# Side-chain changes in a minibinder for a flagellar motor component

The target was a sodium-type flagellar motor component from Thermodesulfobacteriota, possibly a single domain of it.

Target sequence: MLNYLDKNDWETGLNYLFKSAEGGYELAYGDIGTILFLYKEDISSAEEWFEKAEDADCFLAPSAYYYGLLLGNEKGDTVKSLKYFRKSAEEGFELAYGELGFLLYLEKIDIDEAEEWFEKADAADCLEAPHAYEYGNLLIKERGDIEKGNFYLKKAENDGY

Starting binder sequence: MRFSDRRRRYLDEHLLFAIYVAESFADLLEELNEDLHSEVAKEFAEIYKKVYSSDDFLAAYEEAQKEIKDLWERIKSQ

In silico complex, binder last:
């Protein structure tokens, strides 16, 4: 069993992924991008491999989530980040729920939908502190629900936000 | 690195499974007729997709290992 917190383990895994990709296994593209992004921290190479996955239409939910993170955090491409978080969330990847709600609310794209995704994130125990903070704001400012809103603001504060 | 315990667990499980599938396919490529590479790659992709959608990751991982072994035996018997 490989341990991806150990840098030597991710290098071995990456080599197998490269070989499988060369053999036509296109689902490897997104996983290559993910390892490059998170473990090697090679943003340029990660982006190239995520683009290969995009061109092949071979994203699975976890890889779409990490591409969404790269697009938002490293490229400032909020529109495309939203697209990939939505793909990830709609395929059931629970870590994407809060990110999708977060962007839908902050960019004022769809407040009703943002609330639904925040609720899904909380139900899955995947509502991170920044997500809880903005959900609290949504409840107070858009719903007038002060008590529930303050609950989520306190939840964010308790997580060190 | 600022991963929650939940995010870390999902990452570890996903990548372990992805690498297992990739390793199995990469090892088979050396014995596989090049005409069959694309077709077999698609079969490996279907195994990964089916298992990935499961509610019980460990049970799904064990089933994927069985399906890959069966696929390997079928291909090598040709």
């Amino acid at each position: 069993m490989l341990n991806y917190l150990d840098k030597n383990d991710w290098e071995t895994g990456l080599n197998y992924l490269f070989k499988s990709a060369e053999g036509g296994y296109e689902l490897a593209y997104g996983d290559i991008g993910t390892i490059l992004f998170l473990y090697k921290e090679d943003i340029s190479s990660a982006e190239e491999w995520f683009e290969k996955a995009e061109d092949a239409d071979c994203f699975l939910a976890p890889s779409a989530y990490y591409y969404g993170l790269l697009l938002g955090n490293e490229k400032g491409d909020t529109v495309k980040s939203l697209k990939y978080f939505r793909k990830s969330a709609e395929e059931g990847f629970e870590l994407a729920y809060g990110e999708l709600g977060f962007l839908l609310y902050l960019e004022k794209i769809d407040i009703d939908e943002a609330e639904e995704w925040f609720e899904k994130a909380d139900a899955a125990d995947c509502l991170e502190a920044p997500h809880a903070y903005e959900y609290g704001n949504l409840l107070i400012k858009e719903r007038g629900d002060i008590e529930k809103g303050n609950f989520y603001l306190k939840k964010a504060e308790n997580d060190g936000y | 690195m600022r991963f929650s315990d939940r995010r870390r667990r999902y990452l570890d499980e996903h990548l372990l499974f992805a690498i297992y599938v990739a390793e199995s396919f990469a090892d088979l490529l050396e014995e596989l007729n090049e005409d069959l590479h694309s077709e077999v790659a698609k079969e490996f992709a279907e195994i990964y997709k089916k298992v990935y959608s499961s509610d019980d990751f460990l049970a799904a991982y064990e089933e994927a290992q069985k399906e890959i072994k069966d696929l390997w035996e079928r291909i090598k018997s040709q």

All structures and changes in binding described here were predicted by computation, and none was measured.

## Y to F at position 10, K to R at position 49

With these changes to the starting binder, the complex was predicted to be about as stable as before, and neither was kept. In the binder's first helix, F10 gave up the tyrosine's hydrogen bond to target E94 but still met F93 and added L95. In the second helix, R49 touched target L60 as well as L27. Extra packing may have offset the lost bond.

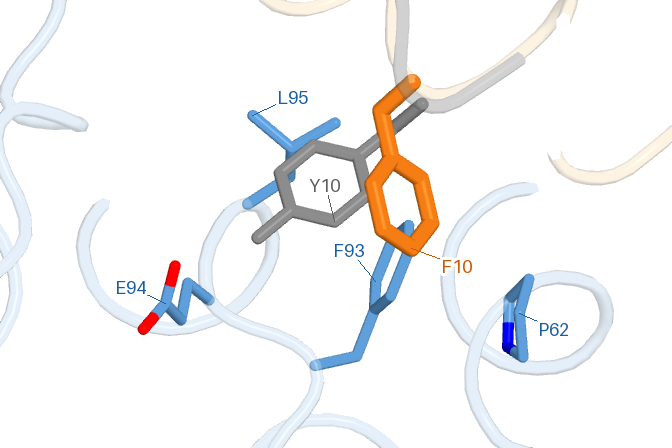
Y to F at position 10 near target F93, E94 and L95, with the old side chain gray, the new one orange and target residues blue. The close-ups each come from a single predicted structure, whose polar contacts are dashed; the discussion ignores those that don't recur across predictions.

## L to I at position 11, A to V at position 18

Once it carried I11 and V18, the binder was predicted to bind more loosely. L11 had reached from the first helix to target L38, Y39 and Y66, whereas isoleucine, which branches nearer the backbone, met only Y66. V18 added target L17 to its contact with D31, apparently too little to compensate.

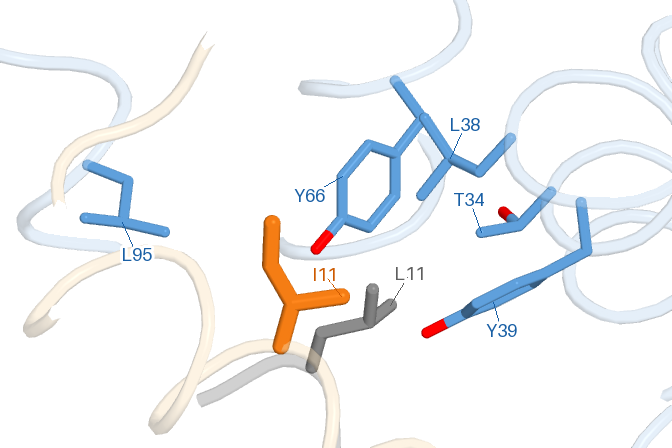
L to I at position 11, with target L38, Y39 and Y66.

## R to V at position 7, A to R at position 18

The predicted verdict on this mutant was an impaired binder. V7 still touched target L95 but could not make the arginine's hydrogen bond to Y65. R18 gained a salt bridge with target D31 and a contact with P62, so a new charge pair did not ensure a better interface.

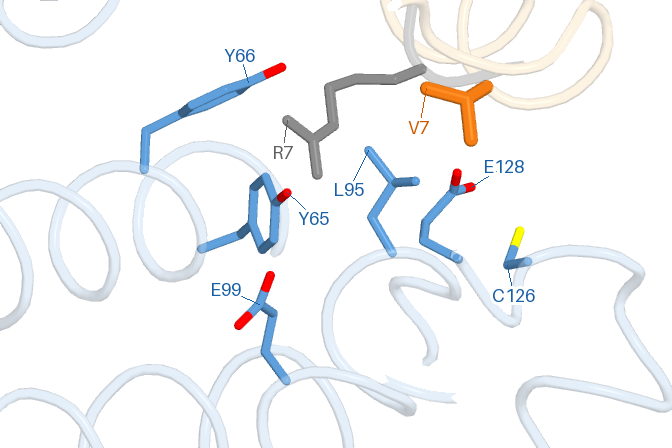
R to V at position 7, with target Y65, L95 and E128.

## D to P at position 12, L to M at position 29

Introducing these first-helix changes had little effect on predicted binding, and the starting design was retained. D12 had only grazed the target, and P12 made no lasting contact. M29 lay against target G23 as leucine had, suggesting that either nonpolar chain could cover that spot.

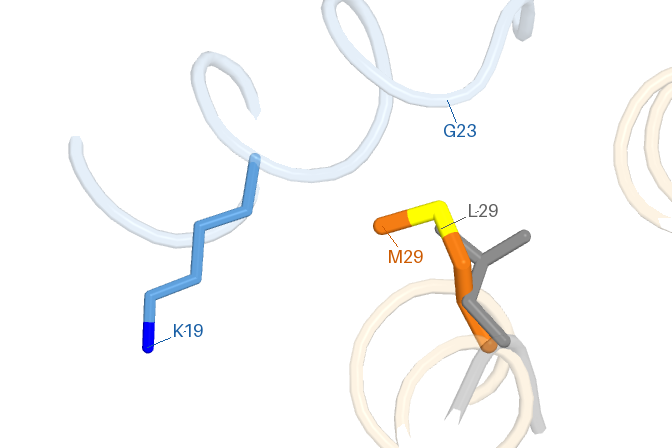
L to M at position 29, with target K19 and G23.

## I to L at position 19, F to M at position 25

This mutant's predicted binding was weaker than that of the best design so far. L19 kept target G13 and L17 but traded L2 for Y4 and I35. M25 kept target S20 and Y25 but lost G23, perhaps because a thin chain covered less surface than a ring. Either change could have been responsible.

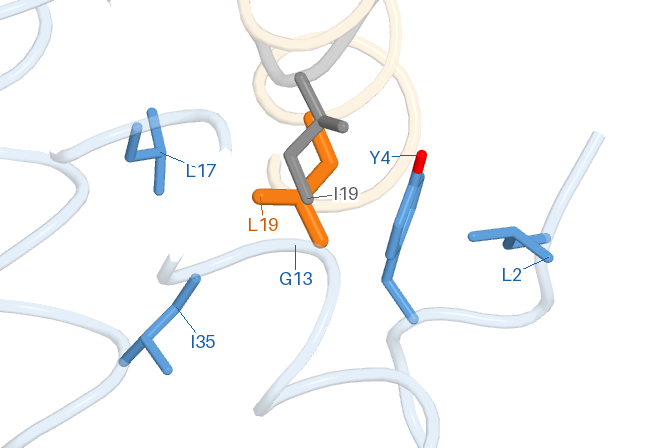
I to L at position 19, with target L2, Y4, G13, L17 and I35.

## H to Y at position 14, L to V at position 15, D to A at position 70

With these three changes, the complex was predicted to be more stable, and the mutant became the best design so far. Y14 preserved the histidine's hydrogen bond to target D31 and its contact with P62, while the larger ring also reached T34, S63 and Y66. V15 added target Y39 to I35. Position 70, in the third helix, made no lasting contact in either form. Broader packing around a preserved hydrogen bond was a plausible cause, though no change was tested alone.

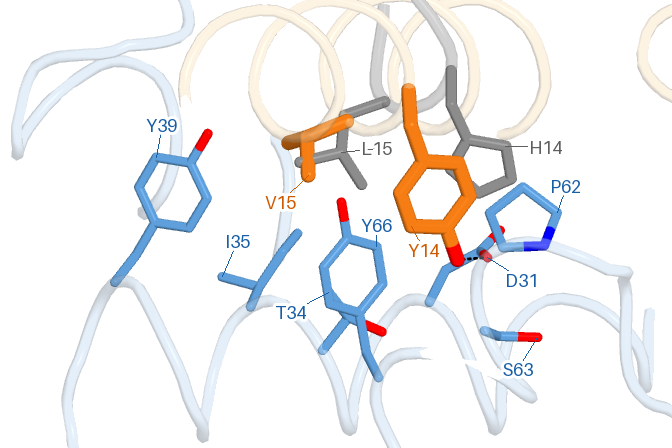
H to Y at position 14 and L to V at position 15, with target D31, I35, Y39, P62 and Y66.

## R to W at position 6, F to P at position 25

Once given W6 and P25, the binder was predicted to bind far more loosely, and it could not be placed reliably on the target. R6 had formed a salt bridge with target E128 and a hydrogen bond to the backbone of D125, while F25 had covered S20, G23 and Y25. Tryptophan lacks the charge and proline tends to disrupt helices, so either could have been damaging.

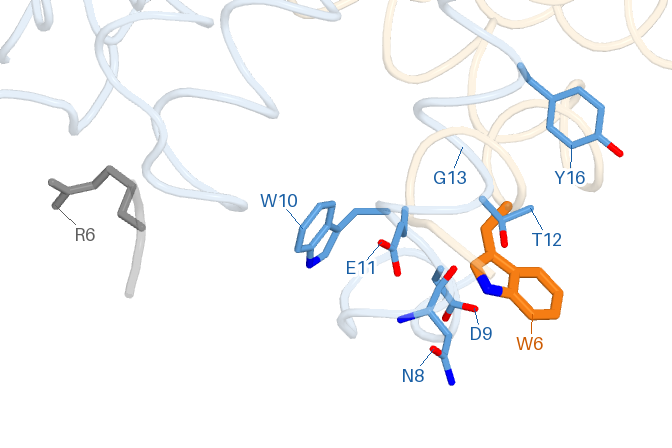
R to W at position 6, with the mutant laid onto the earlier design's pose and target N8, D9, W10 and E11 drawn.

## S to V at position 4, Y to G at position 14, F to L at position 44

The predicted verdict here was a severely impaired binder, with no trustworthy bound position. S4, in the opening loop, had only brushed target E128, and F44, in the second helix, had rested on target Y25. Glycine erased Y14's hydrogen bond and broad packing and also favors helices poorly, making it the likeliest, though unproven, cause.

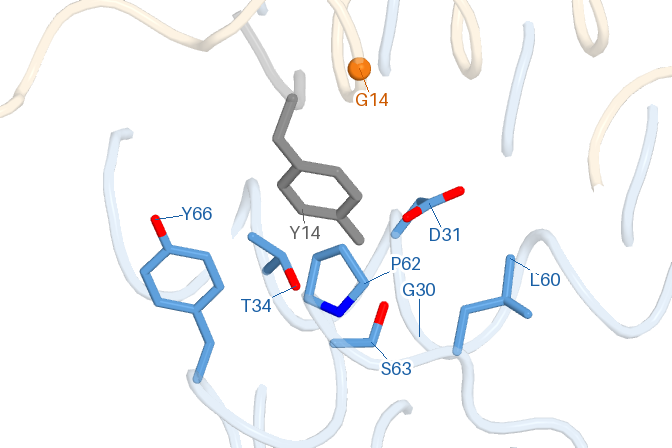
Y to G at position 14, with target D31, T34, P62, S63 and Y66.

## E to K at position 23, K to R at position 49

Introducing K23 and R49 improved predicted binding, and both were carried forward. R49 kept the lysine's contacts with target L27 and L60 and added a hydrogen bond to the backbone of F59. K23 lay against target Y16 as glutamate had. Its reversed charge may have suited this acidic target, but the contacts did not show that. R49 had appeared earlier without a net gain, so the credit remained uncertain.

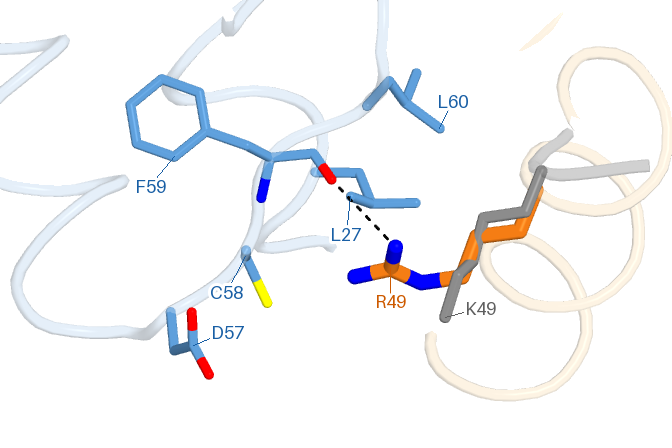
K to R at position 49, with target L27, F59 and L60.

## I to L at position 19, A to R at position 45

Predicted binding for this mutant was much weaker than that of the best design so far. L19 added target L17 to G13. In the second helix, A45 had fitted against target Y25 and L27, but R45 kept only L27, and binder A41 lost target G24. The long, charged chain probably crowded a close approach, although L19 had now appeared in two poorer mutants.

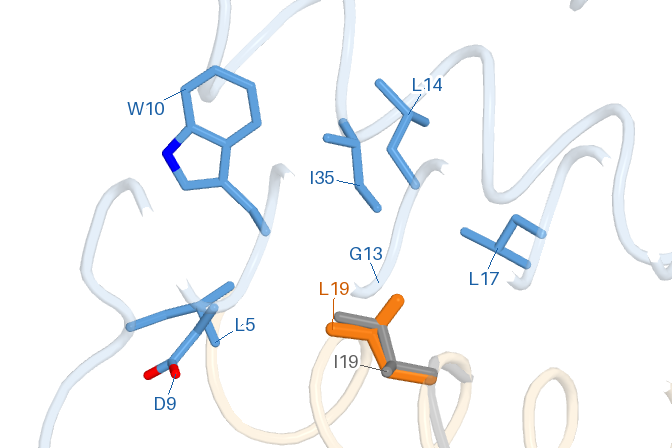
I to L at position 19, with target G13, L17 and I35.

## Y to F at position 10, L to D at position 16

With F10 and D16, the complex was predicted to be more stable, and both entered the best design so far. F10 lost the hydrogen bond to target E94 but added P62 to F93 and L95, while binder R6 now formed a salt bridge with E94. L16 had leaned on target N3 and L5. D16 kept N3 and hydrogen-bonded to the backbone of Y4 and L5, a fitting role for a carboxylate beside a loop. Since F10 had earlier brought no net gain, D16 may have mattered more.

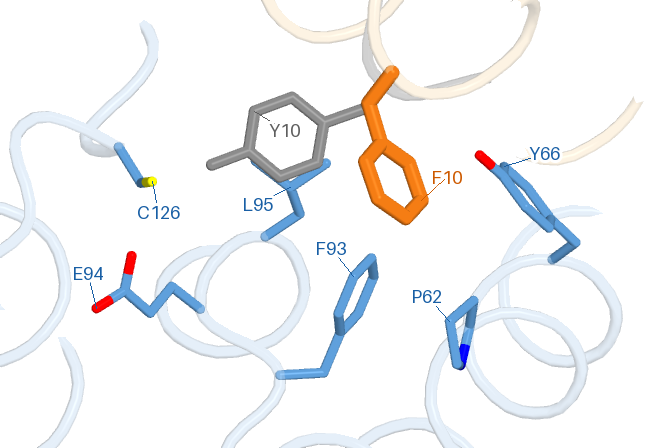
Y to F at position 10, with target P62, F93, E94 and L95.

## E to A at position 13, V to A at position 21

Once these first-helix residues became alanine, the binder was predicted to bind far more loosely. Position 13 had no lasting target contact before or after. A21 no longer reached target Y25 as valine had, and binder A45 lost that ring too. V21 may have supported the packing around it, but the contacts only partly explained so large a drop.

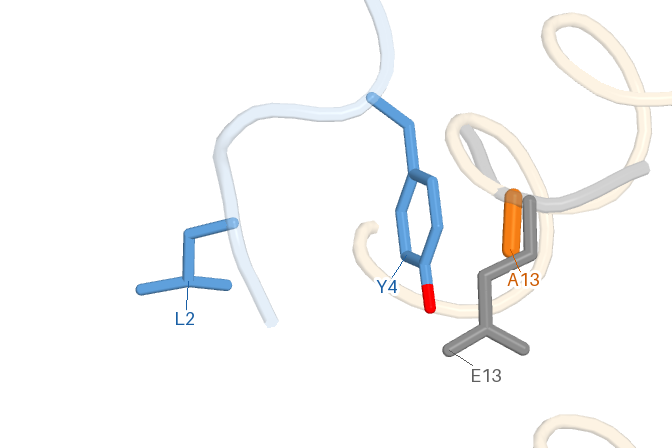
E to A at position 13, with target L2 and Y4.

## V to L at position 15, Y to V at position 52

The predicted verdict on this pair was an impaired binder. L15 added target L5 and T34 to I35 and Y39, but neighboring binder Y14 lost target L60 and Y66. V52, in the second helix, kept the tyrosine's contacts with target L60 and P62. The longer leucine may have gained its contacts at the expense of Y14.

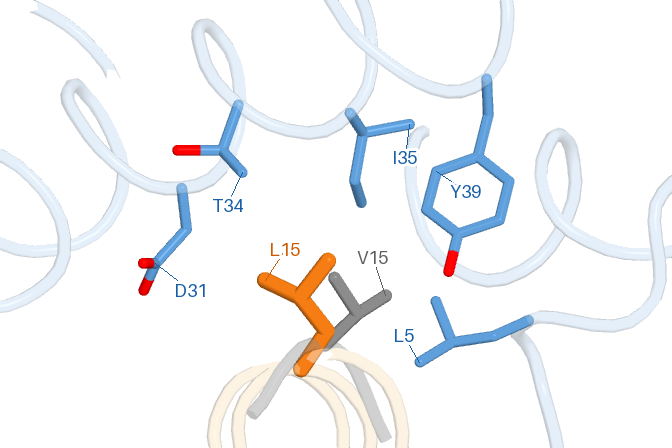
V to L at position 15, with target L5, T34, I35 and Y39.

## R to Q at position 7, V to L at position 15, Y to V at position 52

Introducing these three changes greatly impaired predicted binding. L15 met target T34 and I35 but not Y39, and V52 again kept L60 and P62. Only Q7 distinguished this mutant from the previous one, which tied the further decline to it. Glutamine kept the hydrogen bond to target Y65 and the contact with L95, but lost the salt bridge with E128 and the bonds to the backbone of L95 and C126. Arginine's charge and reach both appeared to matter.

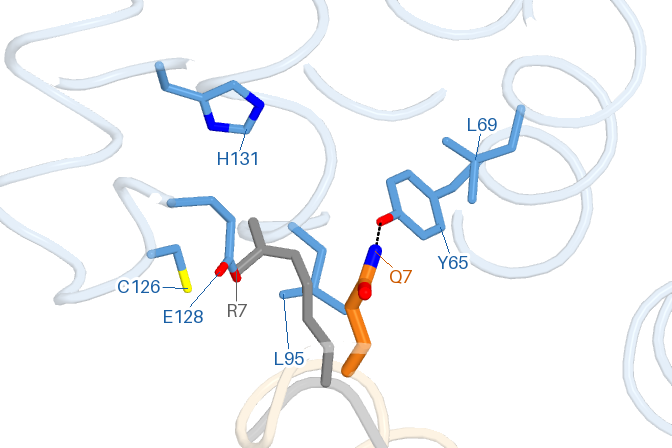
R to Q at position 7, with target Y65, L95, C126 and E128.

## R to K at position 6, A to G at position 45

This mutant's predicted binding fell below that of the best design so far. K6 still hydrogen-bonded to the backbone of target A124 and D125 but, despite its charge, lost the salt bridge with E94. G45, lacking alanine's methyl group, only skimmed target Y25 and L27. Both losses could have contributed.

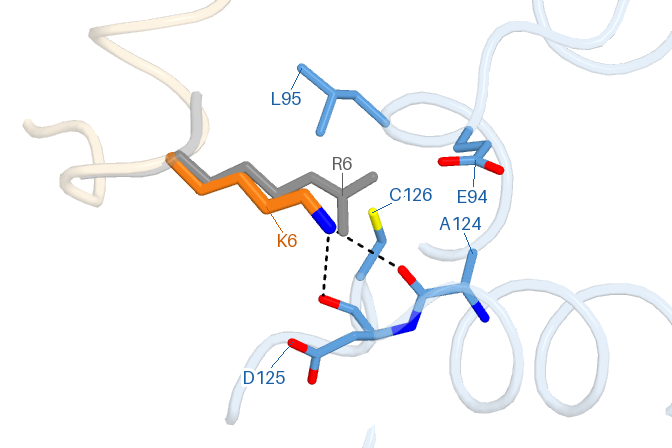
R to K at position 6, with target E94, A124 and D125.

## A to V at position 26, Y to V at position 52

With V26 and V52, the complex was predicted to be about as stable as before, and neither was kept. V26 settled against target Y16, K19 and S20, which alanine had scarcely reached, while V52 retained L60 and P62. Unless V26 masked a cost, position 52 tolerated valine, pointing to L15 as the earlier liability.

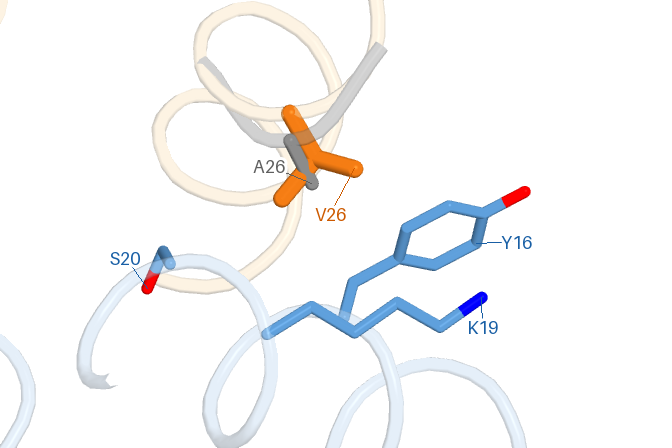
A to V at position 26, with target Y16, K19 and S20.

## F to V at position 10, A to F at position 41

Once it carried V10 and F41, the binder was predicted to bind far more loosely. V10 kept target F93 and L95 but fell short of P62. F41, in the second helix, kept target Y25 but lost G24. A ring may have been missed at one site and too bulky at the other.

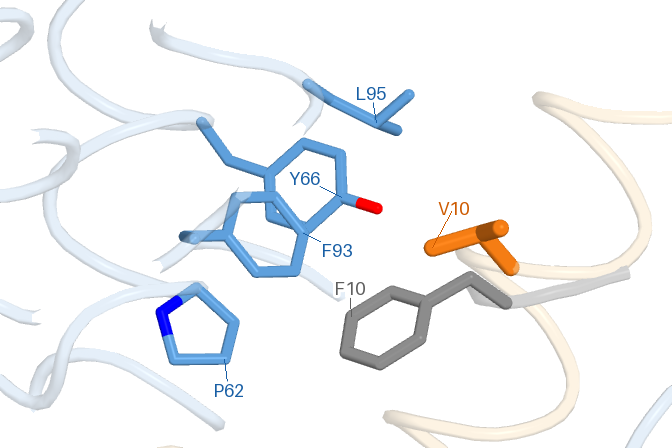
F to V at position 10, with target P62, F93 and L95.

## What the predictions favored

The best design overall carried F10, Y14, V15, D16, K23, R49 and A70. It was predicted to bind far better than the starting binder, with a confidently modelled interface.

Final binder sequence: MRFSDRRRRFLDEYVDFAIYVAKSFADLLEELNEDLHSEVAKEFAEIYRKVYSSDDFLAAYEEAQKEIKALWERIKSQ

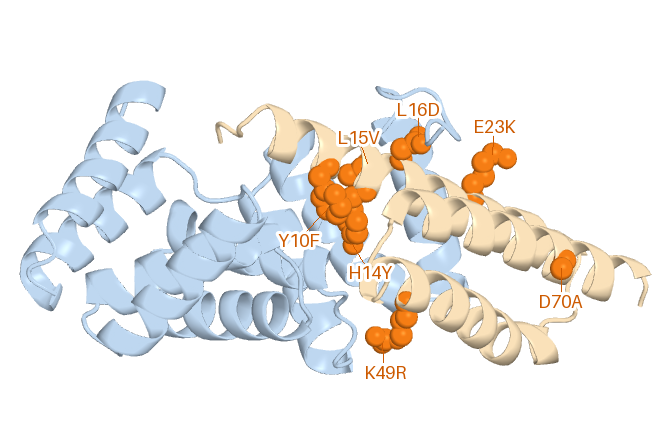
The whole final complex, with the target pale blue, the binder pale orange and side chains that differ from the start as orange spheres.

The predictions favored a first helix with arginines at positions 6 and 7, facing target E94, E128 and nearby backbone. Along its middle, they favored phenylalanine at 10 against target P62, F93 and L95, leucine at 11 against L38, Y39 and Y66, and tyrosine at 14 bonded to D31. Compact valine suited position 15, and aspartate at 16 suited the backbone of the target's opening loop.

Around target Y25, the better designs kept binder V21, F25 and F44, with small alanines at 41 and 45 and isoleucine nearby at 19. Positions 26, 29 and 52 appeared more tolerant. Because changes came in groups, most of these preferences were inferences. The predictions argued against replacing the two arginines, shrinking positions 10, 14 or 21, enlarging positions 18, 41 or 45, and placing glycine or proline at helical positions that packed against the target.